Target, a pyridoxamine 5'-phosphate oxidase family protein from Nocardia (possibly a single domain): MPESLRWLAGAPFGRVVFTENALPAVRPMYHLVDDDRVVIHGQLGSVLPRGHEQVVTYAADEIDPTTRLGWLVTVTGLAGPVTDPAEIERYQSLLNRLIPLPHDQVIRISCEFVAGIELVSSTLPRAAD

Starting design, a 63-residue minibinder: SNEAIIAELDAMLEFIQEAEAKGGKDRKIKVALDLGGNYLESTDDKEMIAFLEEQKRKAEALQ

The two are predicted to dock like this:
Amino acid sequence: MPESLRWLAGAPFGRVVFTENALPAVRPMYHLVDDDRVVIHGQLGSVLPRGHEQVVTYAADEIDPTTRLGWLVTVTGLAGPVTDPAEIERYQSLLNRLIPLPHDQVIRISCEFVAGIELVSSTLPRAAD
Amino acid sequence: SNEAIIAELDAMLEFIQEAEAKGGKDRKIKVALDLGGNYLESTDDKEMIAFLEEQKRKAEALQ
Repeated sequence: MPESLRWLAGAPFGRVVFTENALPAVRPMYHLVDDDRVVIHGQLGSVLPRGHEQVVTYAADEIDPTTRLGWLVTVTGLAGPVTDPAEIERYQSLLNRLIPLPHDQVIRISCEFVAGIELVSSTLPRAAD
Repeated sequence: SNEAIIAELDAMLEFIQEAEAKGGKDRKIKVALDLGGNYLESTDDKEMIAFLEEQKRKAEALQ
């Protein structure tokens, strides 16, 4: 498991970027990371309007605006509906603790390209500092 | 699709090349990349660029 997916798992909020009617669309999302996949609400079918798979990018970050240090993760991969009833029920229960959208579609994103960037300080305190 | 992957690879290359050119001394960039099971964790800009260029060439060849 790349370290970047662990950062993503620790931050429950991000955004999905996808194409809707030949235009870019961005939706804020609460998410889970499970079995190296990103799991989100379908937001009343707006992300996958006909349940068809499409490639999306999911992004989350925690960059401190004062220090300008932190991390950003993007995940690009195929988004599709979760169809197994037991998985749907489990994911709906978990997602609804973050934002209650009962009976909403559950979408799972394959992590085909995971890109994590960490901005860290290169200046460490010296023993005299 | 390969188009989305190539776009993300291009964005990463541009970001790293600009950060290298501007040379900020007080911050380092660390990447953790996974593309279809091809892994890289690095703080070395040259290593990052070489990896991303190779993955881009592979993705373009599949189109």

The site centers on the target strand running from Glu112 to Ser121. The binder's first strand and flanking loops lie alongside it, pairing backbone to backbone with Glu112, Val114, Gly116, Glu118, Val120 and Ser122, while the binder's first helix covers the target's Phe113 and Ile117. All structures and outcomes described here are model predictions, not experimental findings.

Each mutant is compared with its parent, the best design so far, and its changes carry forward only if it ranks better.

## Mutant 1: E41H

E41H is a poorer predicted binder than the parent. Glu41, on the binder's second strand, sits near the target's Glu3, so removing its charge might be expected to ease repulsion. Yet the histidine mutant cannot be placed reliably on the target, and the contacts do not say why.

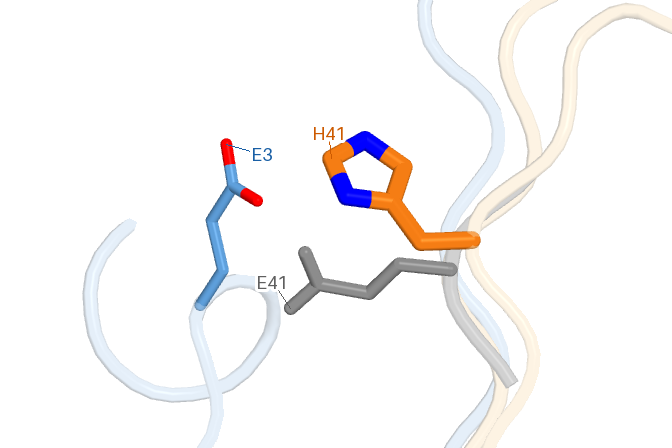
E41H near the target's Glu3, with the old side chain gray, the new one orange and target residues blue. The close-ups each come from a single predicted structure, whose polar contacts are dashed; the text goes by what most predictions agree on, which may be fewer bonds.

## Mutant 2: D34Q

D34Q ranks about level with the parent and is not kept. On the binder's first strand, glutamine loses the aspartate's contact with the target's Pro2 but retains the backbone hydrogen bond to Val114, which needs no particular side chain.

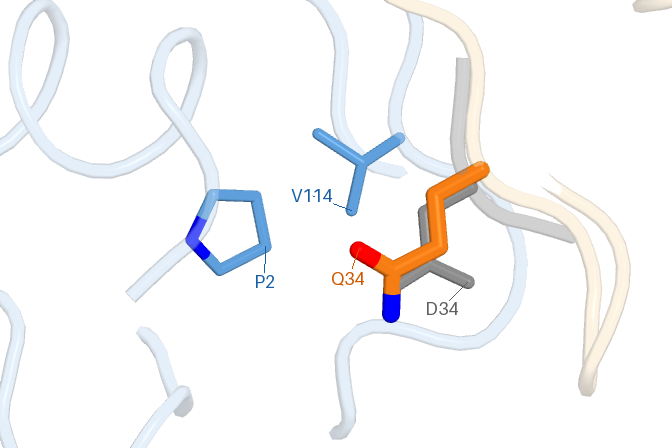
D34Q with the target's Pro2 and Val114.

## Mutant 3: R27I/E41D

R27I/E41D comes out behind in the prediction. The binder's Arg27, opening the first strand, hydrogen-bonds to the backbone of the target's Arg68 and rests against Leu69. An isoleucine side chain cannot make that bond, while Asp41 retains the negative charge that lay near the target's Glu3. The binding mode becomes uncertain, and either change could be responsible.

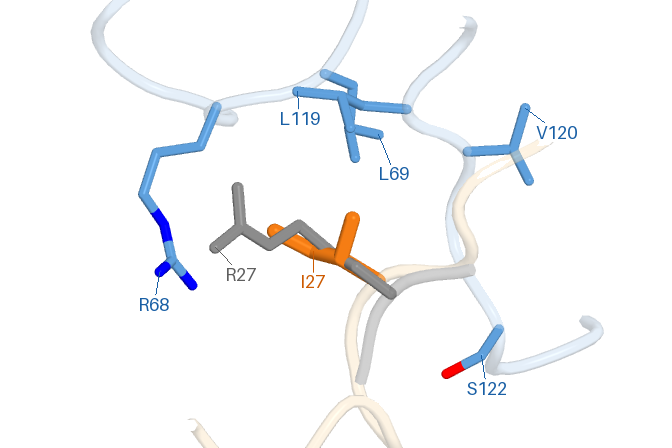
R27I with the target's Arg68, Leu69, Leu119, Val120 and Ser122.

## Mutant 4: D26E/L35A

D26E/L35A ranks worse. In the parent, the loop residue Asp26 hydrogen-bonds through its backbone to the target's Ser122, and the strand residue Leu35 lies against the target's Phe113. No dependable complex emerges for the mutant. Lost hydrophobic cover is a plausible cause, but the two changes are not tested separately.

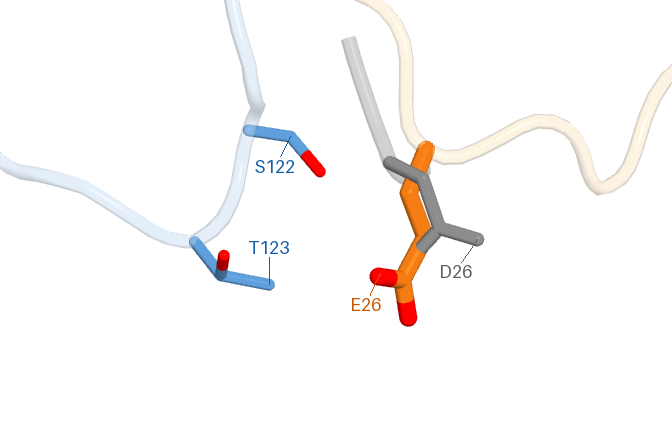
D26E with the target's Ser122 and Thr123.

## Mutant 5: L33A

L33A is a better predicted binder and becomes the parent. Leu33, in the first strand, presses against the target's Phe113 and Ala115, whereas alanine only grazes that region. Elsewhere, the binder's Lys30 gains a salt bridge to Glu118, and its Asp34 and Tyr39 meet the target's Met1, although its Arg27 leaves Leu69. The smaller side chain may let the paired strands settle more comfortably.

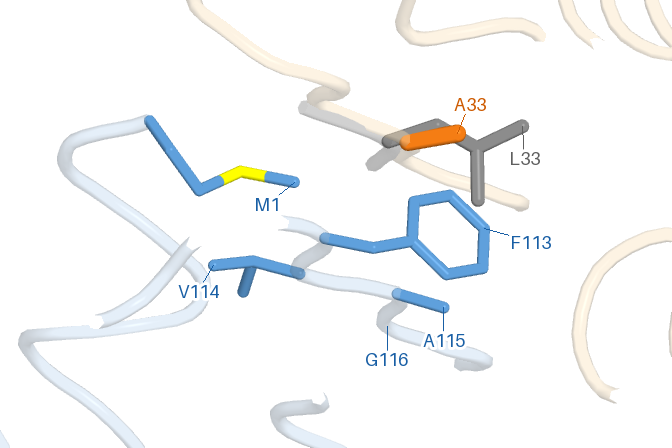
L33A with the target's Met1 and Phe113 through Gly116.

## Mutant 6: I16F/A32I

I16F/A32I falls far behind in the prediction. Ile16, in the binder's first helix, has no lasting target contact, while Ala32 touches the target's Met1 and pairs with Gly116. Both changes add bulk, and the model no longer finds a convincing arrangement. This mutant alone cannot apportion the loss.

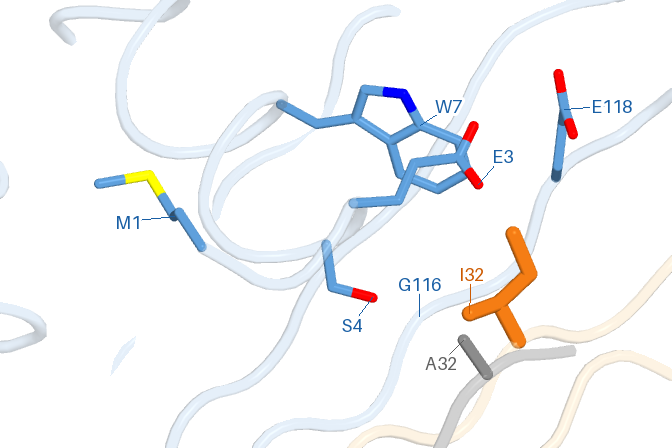
A32I with the target's Met1, Glu3, Ser4, Trp7, Gly116 and Glu118.

## Mutant 7: V31L

V31L ranks far worse. Val31, in the binder's first strand, only brushes the target's Gly116, yet with leucine the binder's placement is uncertain. So faint a contact explains little; the longer side chain may fit poorly among its neighbors in this parent.

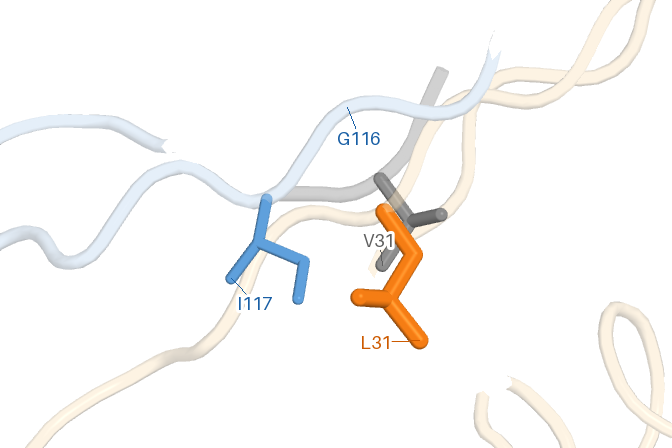
V31L with the target's Gly116 and Ile117.

## Mutant 8: D34Q

D34Q, now on the Ala33 parent, is a poorer predicted binder. Here Asp34 hydrogen-bonds to the backbone of the target's Met1 and pairs with Val114. Glutamine still touches Met1 but loses both bonds. The binder's Gly36 also lets go of Glu112, although its Ile29 gains contact with Ile117. This end of the pairing appears to loosen, perhaps because aspartate has a role here that it lacked in the starting design.

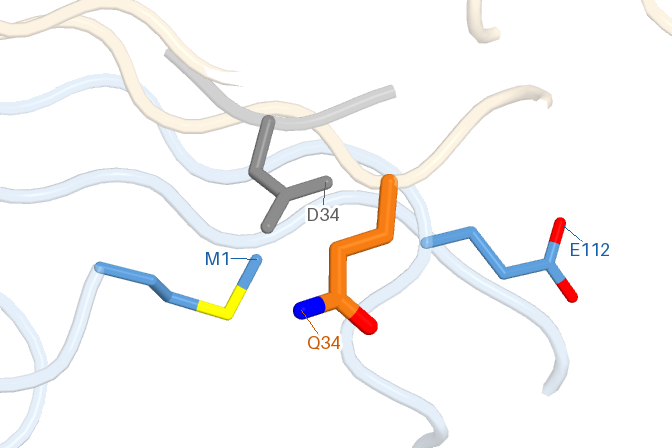
D34Q with the target's Met1 and Glu112, the old binder overlaid on the new pose.

## Mutant 9: E8V/I16F/L62A

E8V/I16F/L62A ranks far worse, with no reliable complex predicted. Of the three helical binder residues replaced, only Glu8 steadily touches the target, at Thr76 and Phe113. Changes at Ile16 and Leu62 might disturb the binder's own fold, but no single cause can be assigned.

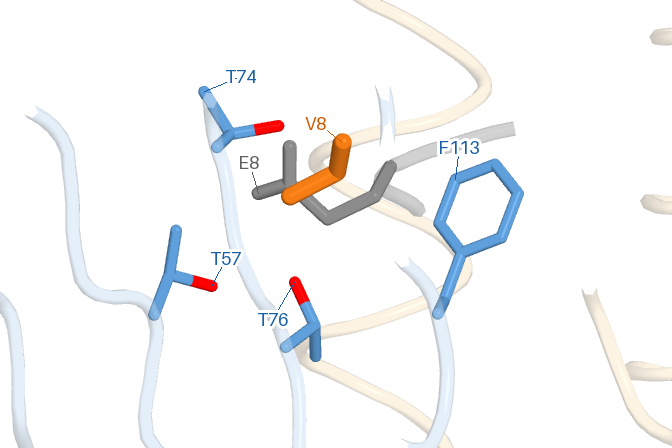
E8V with the target's Thr57, Thr74, Thr76 and Phe113.

## Mutant 10: K30L

K30L is a much poorer predicted binder. Lys30, on the binder's pairing strand, forms salt bridges with the target's Glu3 and Glu118. Leucine offers these acids no countercharge, which probably explains why a well-defined binding mode is lost.

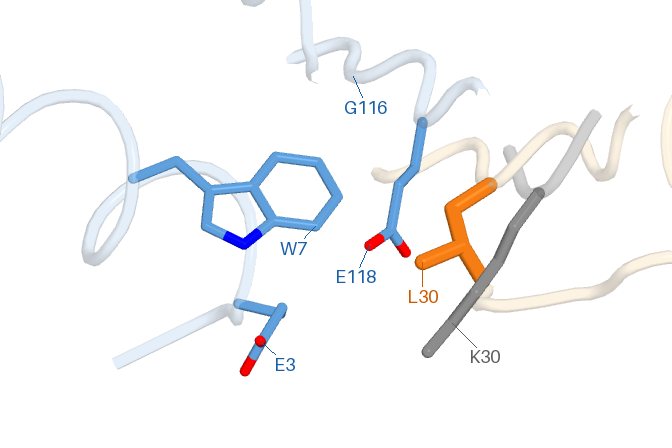
K30L with the target's Glu3, Trp7, Gly116 and Glu118.

## Mutant 11: A32I

A32I alone comes out far behind, leaving the binder without a dependable position. This change is therefore sufficient for a loss like that of mutant 6. A branched side chain probably crowds the space beside the target's Met1 and Gly116 that alanine fits.

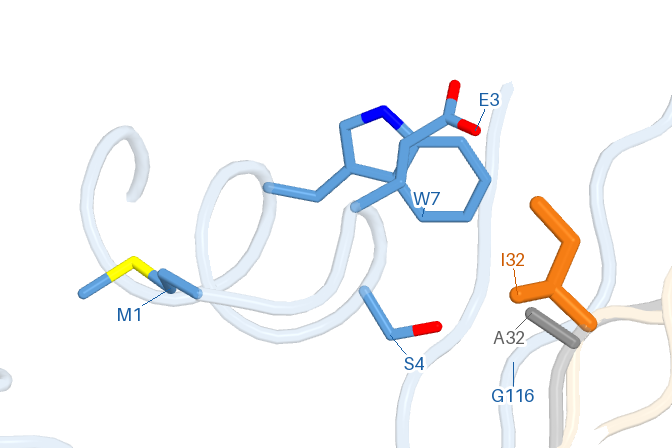
A32I with the target's Met1, Glu3, Ser4, Trp7 and Gly116.

## Mutant 12: Q17E

Q17E ranks worse. It adds a negative charge to the binder's first helix, but neither glutamine nor glutamate steadily touches the target, so the contacts leave the result unexplained.

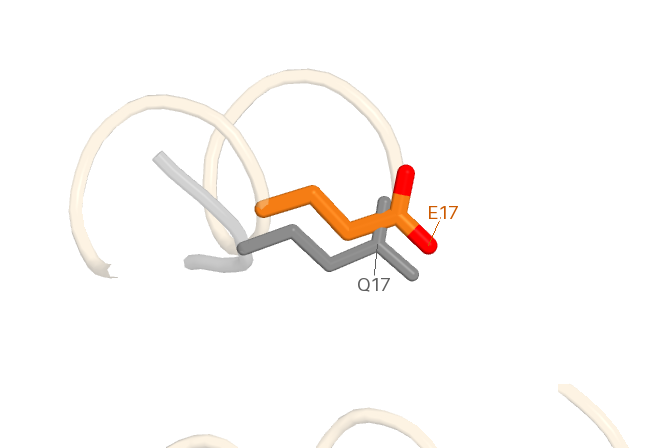
Q17E, with no target residue near enough to draw.

## Mutant 13: M12L/K30R

M12L/K30R comes out ahead in the prediction and becomes the parent. In the binder's first helix, Leu12 keeps methionine's contact with the target's Ile117 but not with Ala115. Arg30 keeps the salt bridge and backbone bond to the target's Glu118 and now also lies against it, while giving up Glu3. The binder's Asp34 and Tyr39 part from Met1. Both changes preserve the chemistry of their positions, and neither can be credited alone.

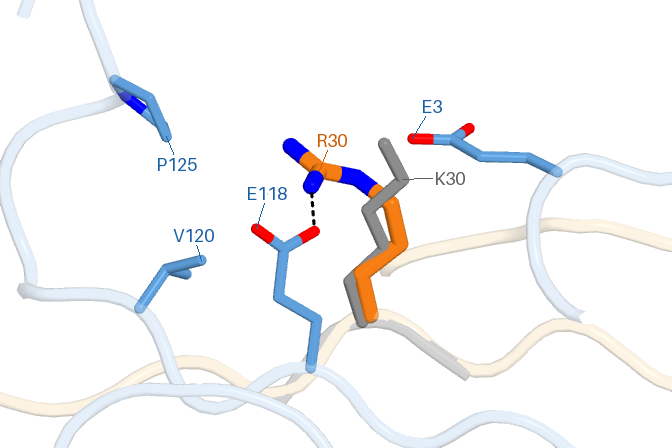
K30R with the target's Glu3, Glu118, Val120 and Pro125.

## Mutant 14: E8V/V31L

E8V/V31L ranks about the same as the parent and is set aside. Val8 only skims the target's Thr74 and Thr76, where glutamate lay against Thr76 and Phe113. Leu31, like valine, just reaches Gly116. The binder's Phe15 gains contact with Leu119 and its Arg27 with Arg68, so gains and losses may cancel.

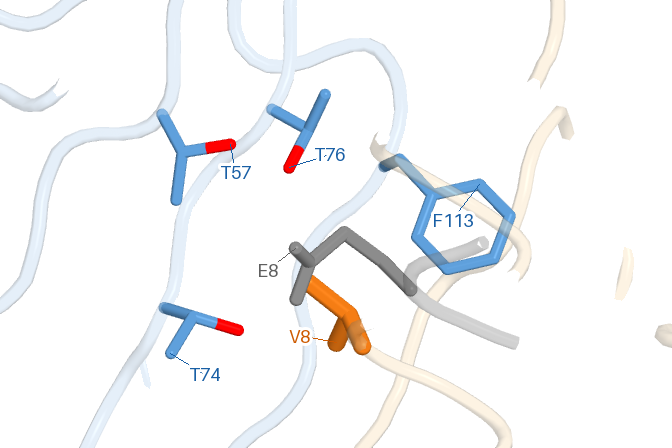
E8V with the target's Thr57, Thr74, Thr76 and Phe113.

## Mutant 15: V31L

V31L alone is a better predicted binder and becomes the parent. Leu31 lightly touches the target's Gly116 and Ile117. The binder's Leu12 gains Phe113 and Ala115, and its Phe15 gains Leu119, although its Glu8 leaves Thr76 and its Asp26 loses a backbone bond to Ser122.

The same change ranks far worse in mutant 7, before M12L/K30R. One possible reading is that Leu12 accommodates Leu31 better than methionine does, letting the helix seat well. Comparison with mutant 14 also suggests that adding E8V cancels the benefit.

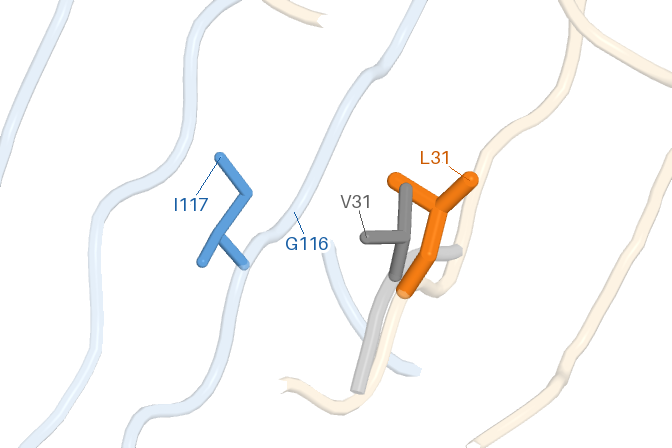
V31L with the target's Gly116 and Ile117.

## Mutant 16: E8V/D34Q/D45I

E8V/D34Q/D45I ranks better, and all three changes are kept. Val8 retains glutamate's contact with the target's Phe113 and adds Thr57, placing a nonpolar group beside the aromatic ring. Gln34, like the parent's aspartate, meets Pro2 and pairs with Val114. Position 45, in the binder's second helix, stays clear of the target.

Elsewhere, the binder's Ile16 reaches Ile117, its Ile29 replaces Phe15 against Leu119, and its Asp26 regains the backbone bond to Ser122. A bond from the binder's Gly24 to Ser122 and a salt bridge from its Asp26 to Arg68 disappear. Neither E8V nor D34Q shows a benefit earlier, and D45I is never tested alone, so the gain belongs to the combination.

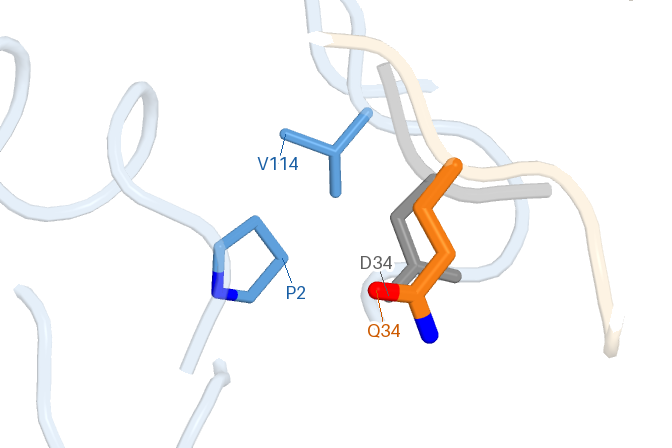
D34Q with the target's Pro2 and Val114.

## The final design

The best design overall is mutant 16, which carries E8V/M12L/K30R/V31L/L33A/D34Q/D45I. It ranks far better than the starting design, and its interface is predicted with confidence.

Final sequence: SNEAIIAVLDALLEFIQEAEAKGGKDRKIRLAAQLGGNYLESTDIKEMIAFLEEQKRKAEALQ

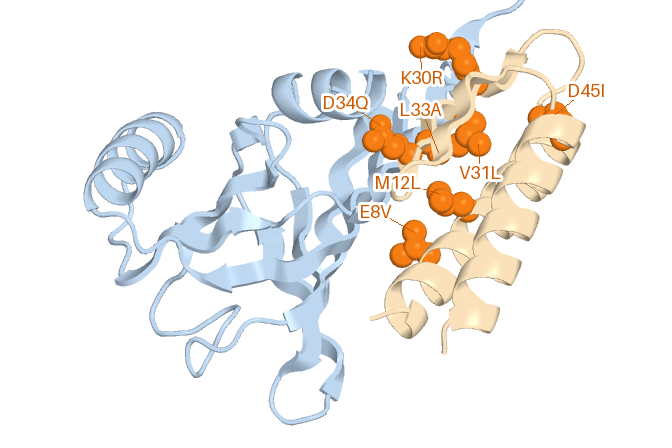
The final complex, with the target pale blue, the binder pale orange and side chains that differ from the start as orange spheres.

## What the target wants

The predictions favor a binder whose residues 26 to 36 pair through their backbone with the target from Ser122 to Glu112. Beside this strand, hydrophobic side chains at binder positions 8, 9, 12, 15, 16, 29 and 35 cover the target's Phe113, Ala115, Ile117 and Leu119. Binder position 30 favors a positive charge facing the target's Glu3 and Glu118, and positions 32 and 33 favor small alanines. The binder's Arg27 holds the target's Arg68–Leu69 loop, though its contribution is not isolated.

The predictions argue against leucine at binder position 30, isoleucine at 32, histidine at 41 and glutamate at 17. Leucine at 31 is favored only once Leu12 and Arg30 are present, and Val8 and Gln34 come out ahead only together with Ile45, so these choices need to be judged in the design that will carry them.